Designing a minibinder against a Hoeflea PilZ domain

The target was a PilZ domain-containing protein from Hoeflea, possibly a single domain of it.

Target sequence: MDANCPVVLEIYFSDKAQYISVIGRLINISIGGCLITSEYLPWRNVDPDRVDEIVFSRFESICRIYLPWSNLHRISTIRRVGVFTTAVEFDQQLDEKRVETIAAMEKEGARTFKPRNPWKYNKILPRP

The starting binder was an 80-residue, three-helix design: NLFFIYLALVSLYRIEFIAQLLFLVESYKIEDGELTEESIEKIRKIGKEGYDEMLKKLENPNSVSYSFEEILEQILKFFQ

In silico complex, binder last:
Amino acid sequence: MDANCPVVLEIYFSDKAQYISVIGRLINISIGGCLITSEYLPWRNVDPDRVDEIVFSRFESICRIYLPWSNLHRISTIRRVGVFTTAVEFDQQLDEKRVETIAAMEKEGARTFKPRNPWKYNKILPRP
Amino acid sequence: NLFFIYLALVSLYRIEFIAQLLFLVESYKIEDGELTEESIEKIRKIGKEGYDEMLKKLENPNSVSYSFEEILEQILKFFQ
Repeated sequence: MDANCPVVLEIYFSDKAQYISVIGRLINISIGGCLITSEYLPWRNVDPDRVDEIVFSRFESICRIYLPWSNLHRISTIRRVGVFTTAVEFDQQLDEKRVETIAAMEKEGARTFKPRNPWKYNKILPRP
Repeated sequence: NLFFIYLALVSLYRIEFIAQLLFLVESYKIEDGELTEESIEKIRKIGKEGYDEMLKKLENPNSVSYSFEEILEQILKFFQ
């Protein structure tokens, strides 16, 4: 299903032992995974013909997806990459109703949330 | 698998910071109708404090690749 909501992709850069938190747009979503676009992927400046080689040799394929408007967390696996795109497969499938809700959730969900002091909010465990 | 479970747990502080910064930026855009330079400067000040607090909670603060300014830039572009 087509989507247009914010997404956070967290990936691990093995060479520098660093976590990279990329903010992007969800392009589409299914029960098994999603497609993300971002201008800030760490491999964005690589020759398009070499992106696959560099990503799968230097980055852990296990990653984390967070959809803030849905408060959804998923451990996932990077399956395909482009200069500005990342396709991931979820470790646990979503149900179709949840996918429909996420796909319909553009700016409306965000307009109902207004945190007072967001950095003092400490959530150690992910929400379902 | 234990390594990746550990990664997921450690990443919660980064995710929470980014989520709250996203909501903060959105709240200013909704309230003002647009992101003004004044609103962005307020966001930057509050957000930098939050970024520094996030780093205190991380066992290895050097594990965060993007600076606060880089994270803020990504979020501001999302709302353009």

The site spanned target strands carrying Glu10, Tyr19 to Arg25 and Arg64, the neighbouring Tyr40 and Trp69, and a stretch from Lys107 to Pro126. All structures and binding outcomes here came from predictions, not measurements. Each round mutated the template, the best design so far, and was judged against it.

The first round changed Glu53 to Asp in binder helix 2, and predicted binding improved. Glu53 had no steady target contact, and Asp53 only grazed target Trp119. Binder Glu26 and Glu73 gained hydrogen bonds elsewhere, so the benefit may have been indirect. This became the template.

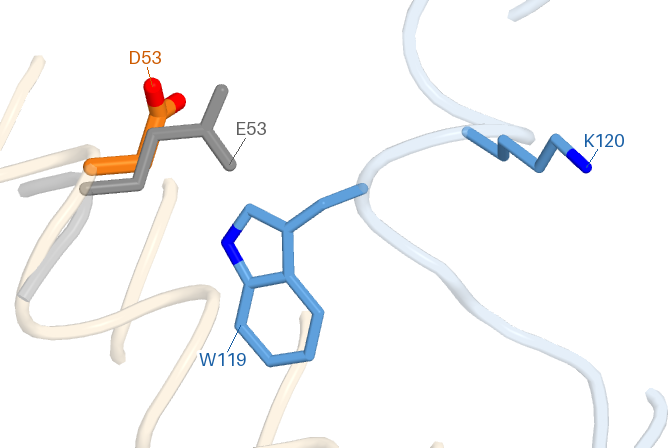
Glu53 to Asp beside target Trp119 and Lys120, with the old side chain gray, the new one orange and target residues blue. Only one of the repeated predictions is pictured each time, with dashes for its possible hydrogen bonds; only those that persist from model to model count as bonds in the text.

Tyr6 to Lys and Arg14 to Lys, both in helix 1, were expected to reduce affinity. No reliable binding pose emerged. Tyr6 had made no lasting contact, but Arg14 had formed a salt bridge with target Glu10 and lain against Tyr19. Lysine keeps the charge without the flat guanidinium group, a plausible but unisolated cause. Both were dropped.

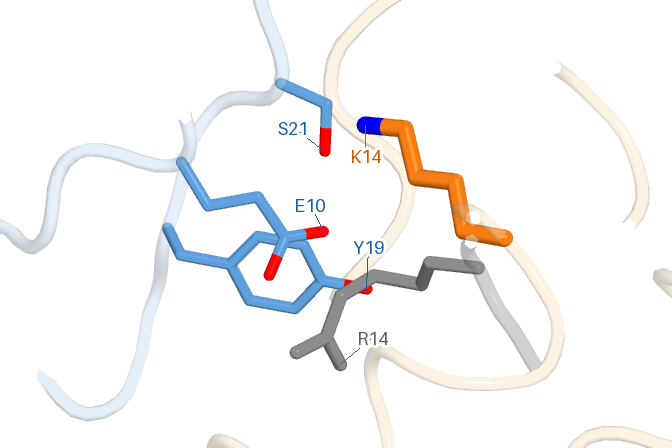
Arg14 to Lys, with target Glu10, Tyr19 and Ser21.

With Glu26 to Lys in helix 1 and Phe78 to Ala in helix 3, predicted binding was essentially unchanged. Lys26 still touched target Trp69 and bonded to the Ala110 backbone. Ala78 gave up most of the ring's packing on target Cys5, Pro6, Gly24, Arg25 and Lys107, and the contacts did not explain why this was tolerated. The template stayed.

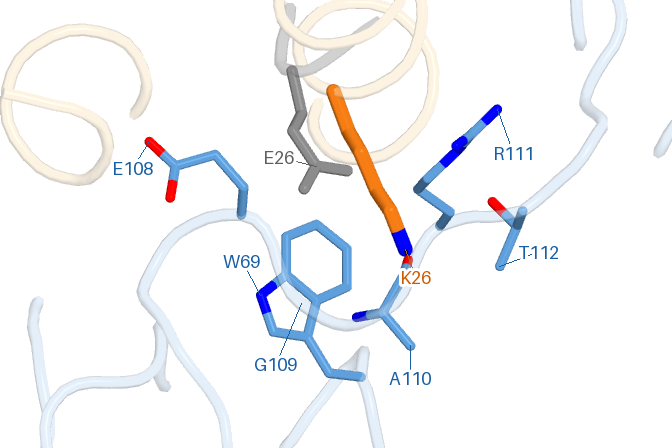
Glu26 to Lys, with target Trp69 and Glu108 to Thr112.

Gln74 to Lys and Ile75 to Trp, in helix 3, sharply reduced predicted binding. Both original residues had rested on target Ile23, with Gln74 also bonding to its backbone and touching Tyr40. The mutant could not be placed with confidence, perhaps because of added charge or bulk against the strand, and was discarded.

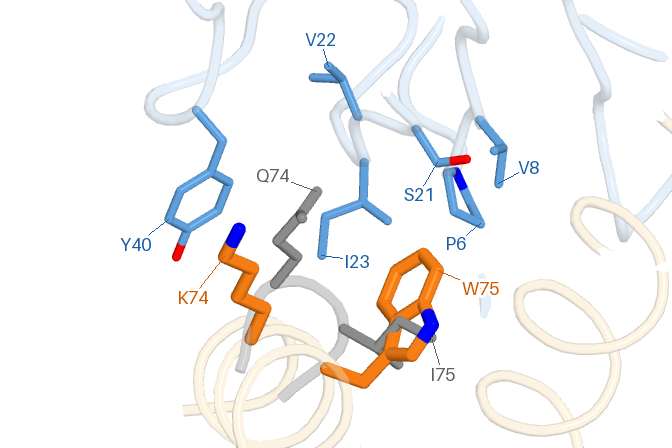
Gln74 to Lys and Ile75 to Trp, with target Pro6, Val8, Ser21 to Ile23 and Tyr40.

Next came Leu9 to Ser in helix 1 and Tyr66 to Gln in the binder's loop before helix 3, together expected to enhance affinity. Position 9 made no steady contact either way. Gln66 still packed on target Ile20, added Ser21, and traded a hydrogen bond to the Tyr40 backbone for one to the Ser21 backbone. An amide suits an exposed strand edge, though Ser9 may also have contributed. Both were kept.

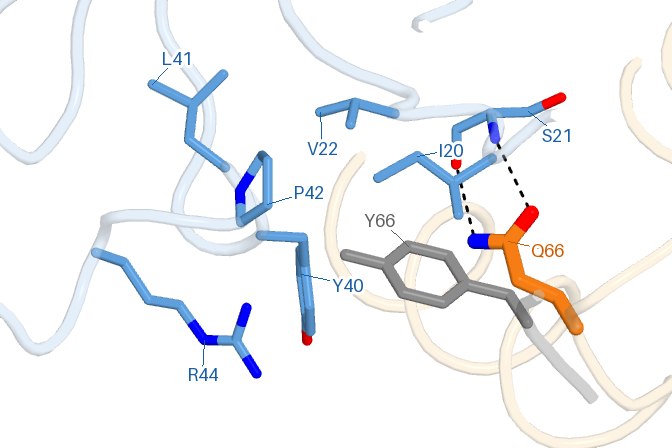
Tyr66 to Gln, with target Ile20 to Val22 and Tyr40.

Predicted binding improved with Phe3 to Tyr and Glu26 to Ser, both in helix 1. Tyr3 only brushed target Tyr12, on which Phe3 had packed. Ser26 stayed against target Trp69, lost the salt bridge to Lys114, and bonded to the backbone of Glu108 instead of Gly109. A small polar residue may have fitted this loop more easily. The pair joined the template.

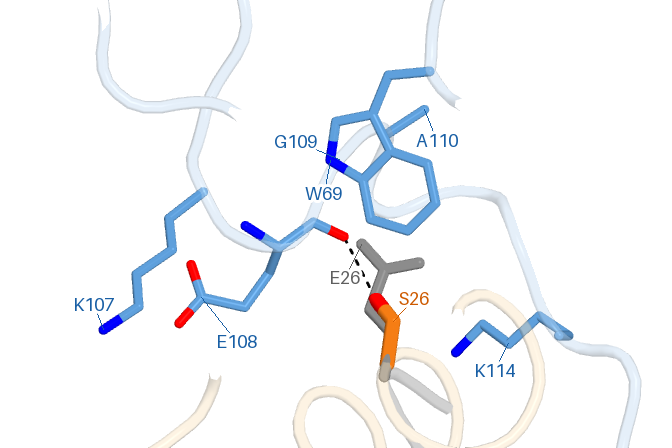
Glu26 to Ser, with target Trp69, Lys107 to Ala110 and Lys114.

Phe17 to Asn and Leu24 to Ile, in helix 1, reduced predicted binding. Asn17 still met target Trp119, while position 24 remained marginal to the interface. Asparagine offers an indole less nonpolar surface, and both newcomers favor helices less, so either could have been responsible. Neither was retained.

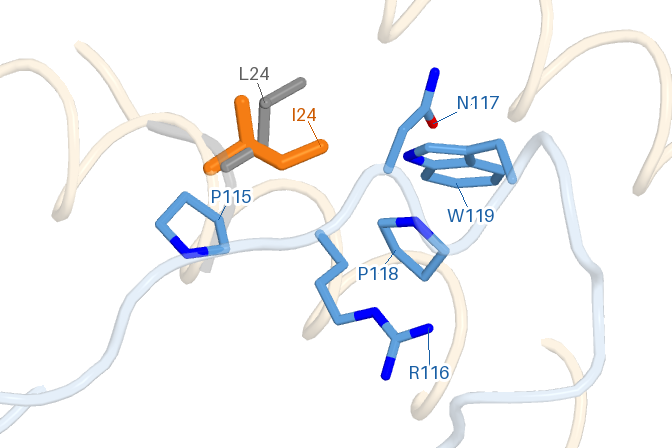
Leu24 to Ile, with target Pro115 to Trp119.

Leu22 to Met in helix 1, paired with Ile75 to Thr in helix 3, was expected to enhance affinity. Leu22 had touched target Pro68 and Trp69, whereas Met22 reached Pro6, Val8 and Ile23 as well as Pro68. Thr75 stayed on target Ile23. The long, flexible methionine seemed to fill this hydrophobic patch better, though it was not tested apart from Thr75. Both were carried forward.

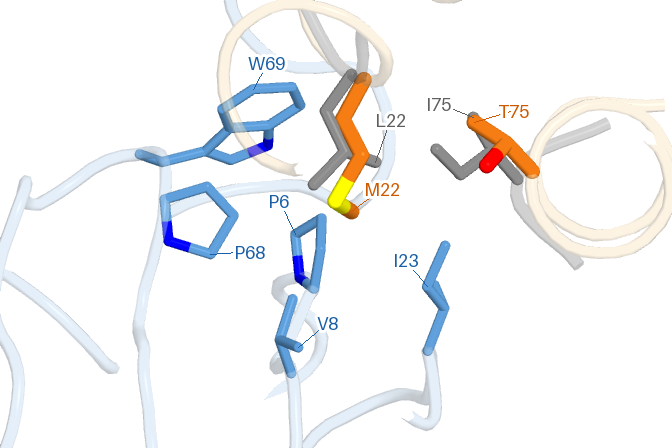
Leu22 to Met and Ile75 to Thr, with target Pro6, Val8, Ile23, Pro68 and Trp69.

Gln74 to Glu, on its own, greatly reduced predicted binding. Gln74 had by then bonded to the backbones of both target Ser21 and Ile23. Glu74 kept only the Ile23 bond and lost its packing on Val22. Glutamine can donate and accept hydrogen bonds, while a carboxylate only accepts, which may have mattered here. The template was retained.

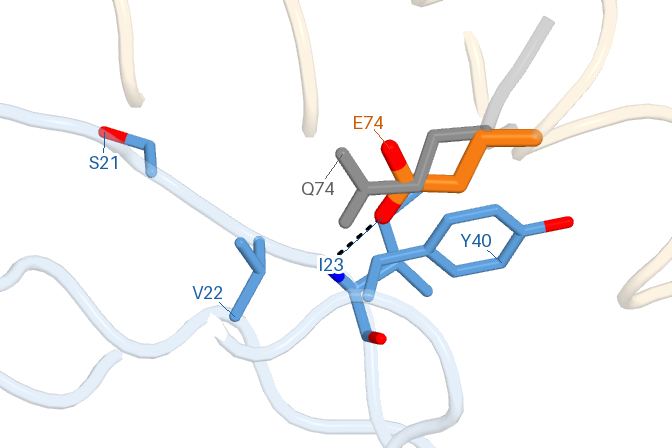
Gln74 to Glu, with target Ser21 to Ile23 and Tyr40.

When Gln74 to Glu was combined with Ala8 to Ser in helix 1, predicted binding was about unchanged. Glu74 showed the same losses as before. Ser8 gave up Ala8's backbone bond to target Arg64, but binder Ser11 made one, and binder Leu2 met target Tyr19 and Ile62. Ser8 apparently compensated, perhaps by resettling the helix, so the glutamate penalty depended on context. The pair was not adopted.

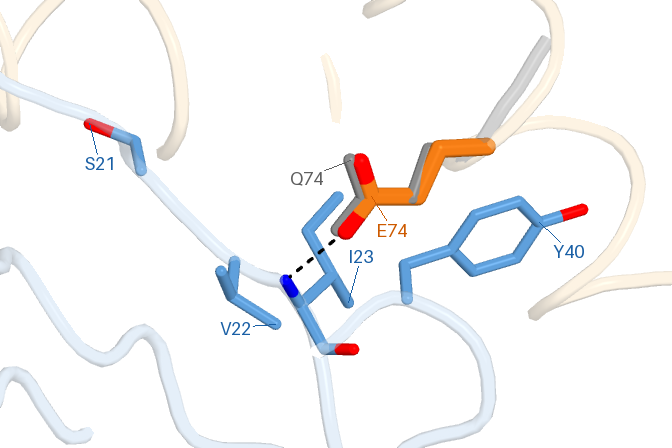
Gln74 to Glu in the double mutant, with target Ser21 to Ile23 and Tyr40.

Gln66 to Phe in the loop and Phe79 to Val in helix 3 were expected to reduce affinity substantially. Phe66 touched target Ser21 but could not hydrogen-bond through its side chain, and it left Ile20. Val79 lost the packing on target Trp69 and scarcely reached Glu108. Either loss could have counted, and both mutations were set aside.

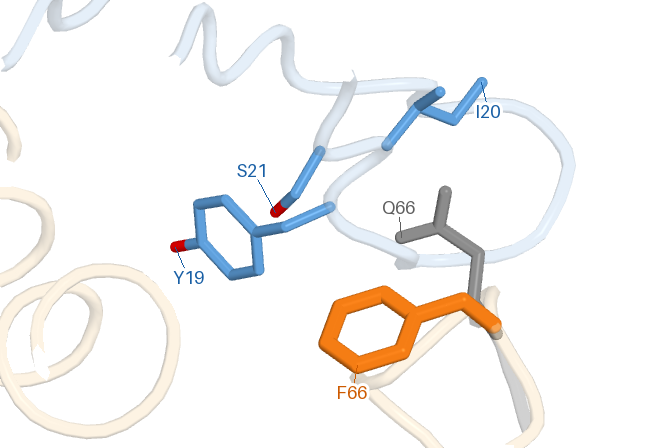
Gln66 to Phe, with target Tyr19 to Ser21.

Met22 to Val alone brought a large reduction in predicted binding. Valine touched target Pro68 and Trp69 but no longer Pro6, Val8 or Ile23, and binder Thr75 and Phe78 also lost Ile23. This suggested that the patch needed a side chain with reach, so Met22 stayed.

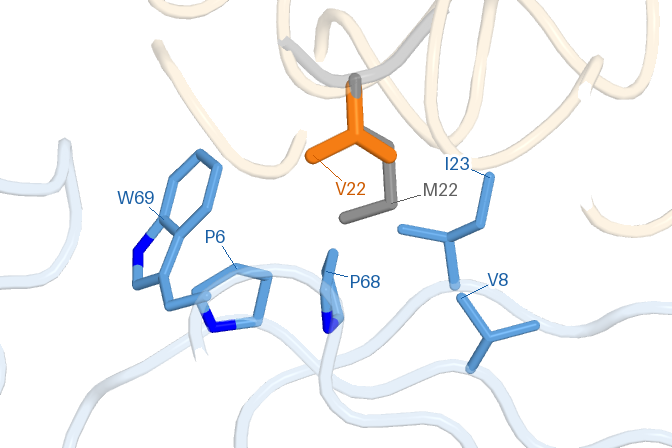
Met22 to Val, with target Pro6, Val8, Ile23, Pro68 and Trp69.

Predicted binding was strongly reduced by Ser27 to Phe in helix 1 with Gln74 to Trp. Phe27 met target Pro126 instead of Pro115. Trp74 packed on target Val22 and Tyr40 but lost both backbone bonds, for which aromatic bulk was probably a poor substitute. The template stood.

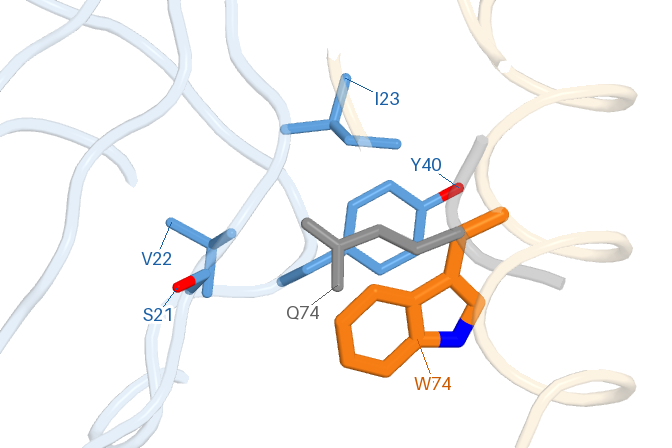
Gln74 to Trp, with target Ser21 to Ile23 and Tyr40.

Leu12 to Tyr in helix 1 and Phe78 to Tyr reduced predicted binding. Tyr12 gained packing on target Pro126 to Pro128, and Tyr78 added a bond to the Lys107 backbone. However, binder positions 75 and 78 both lost target Ile23, which may have outweighed those gains. Neither mutation was kept.

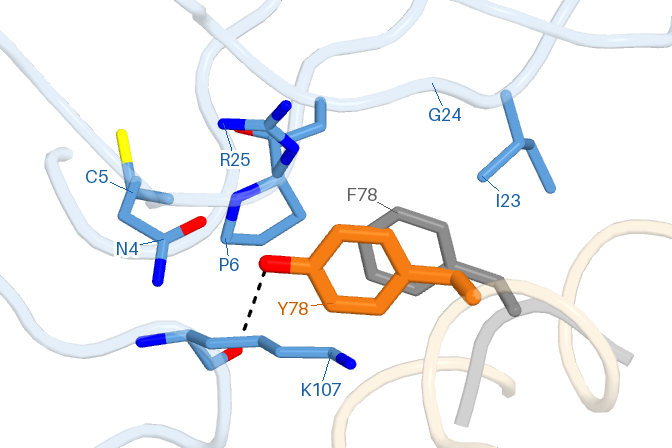
Phe78 to Tyr, with target Cys5, Pro6, Ile23 to Arg25 and Lys107.

Leu7 to Asp in helix 1 and Gln74 to Leu were expected to reduce affinity. Asp7 lost the packing on target Tyr19 and the backbone bond to Arg64. Leu74, with no polar group on its side chain, retained only target Tyr40. Each swap plausibly mismatched its surroundings, and both were dropped.

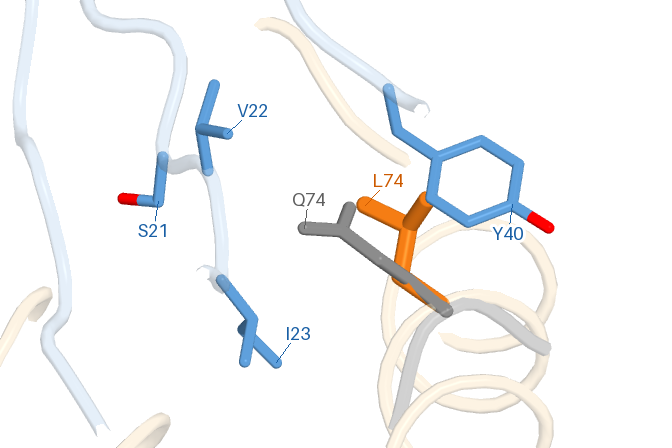
Gln74 to Leu, with target Ser21 to Ile23 and Tyr40.

For Glu16 to Leu and Leu24 to Phe, in helix 1, predicted binding was reduced. Leu16 lost the glutamate's contact with target Lys123, while Phe24 simply stayed on Pro118. Removing an acid beside a lysine may have been costly, and binder Met22 also slipped off target Pro6. The template was left as it was.

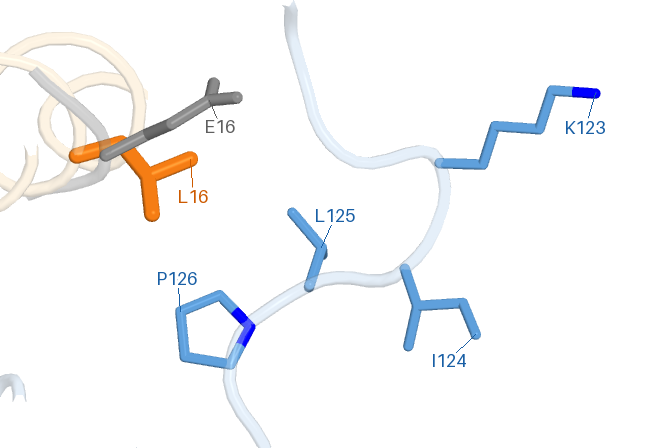
Glu16 to Leu, with target Lys123 to Pro126.

Arg14 to Phe and Phe23 to Met, in helix 1, reduced predicted binding. Phe14 kept target Tyr19 but lost the Glu10 salt bridge. Met23 kept target Trp69 but left Pro68 and Phe113, which the ring had covered. The pose shifted and binder Gln74 lost its bond to target Ser21, so the cause could not be narrowed down. Both were discarded.

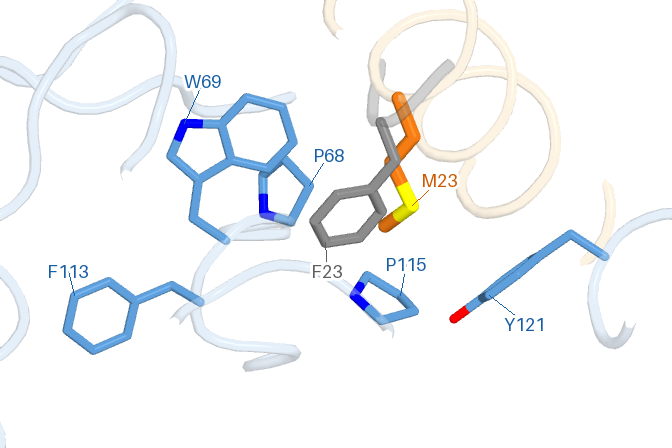
Phe23 to Met, with target Pro68, Trp69, Phe113, Pro115 and Tyr121.

The best design overall came from the eighth round and carried Tyr3, Ser9, Met22, Ser26, Asp53, Gln66 and Thr75. Its modelled interface was confident, and its predicted binding was greatly improved over the start.

Final sequence: NLYFIYLASVSLYRIEFIAQLMFLVSSYKIEDGELTEESIEKIRKIGKEGYDDMLKKLENPNSVSQSFEEILEQTLKFFQ

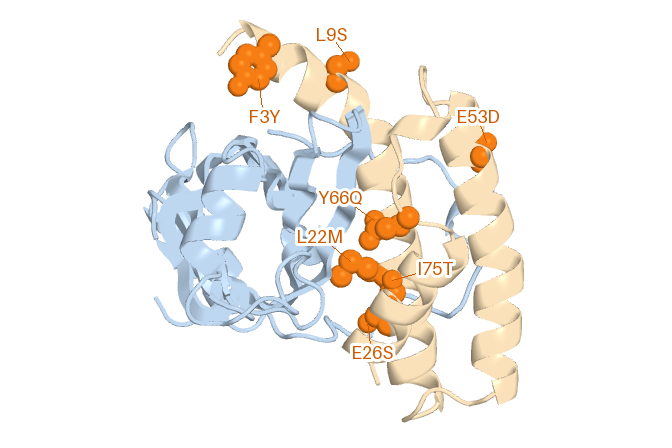
The final complex, with the target pale blue, the binder pale orange and side chains differing from the start as orange spheres.

The predictions favored a binder that read the target's Tyr19 to Ile23 strand through hydrogen bonds, using the backbones of binder Ser63 and Ser65 and glutamines at 66 and 74. They also favored a long, flexible hydrophobe at binder position 22, reaching target Pro6, Val8 and Ile23. With less certainty, since these were changed in pairs, they favored aromatics at binder 17 against target Trp119 and at 23 and 79 against Trp69, leucine at 7 on target Tyr19, and serine at 26. Binder Arg14 met target Glu10, and binder Glu16 and Asp53 met target Lys123.

The clearest thing to avoid was shortening position 22 to valine. Replacing Gln74 was also risky, since only glutamate accompanied by Ser8 held level, and both designs lacking Arg14 fared worse. Added aromatic bulk never came with an improvement, even where it made new contacts.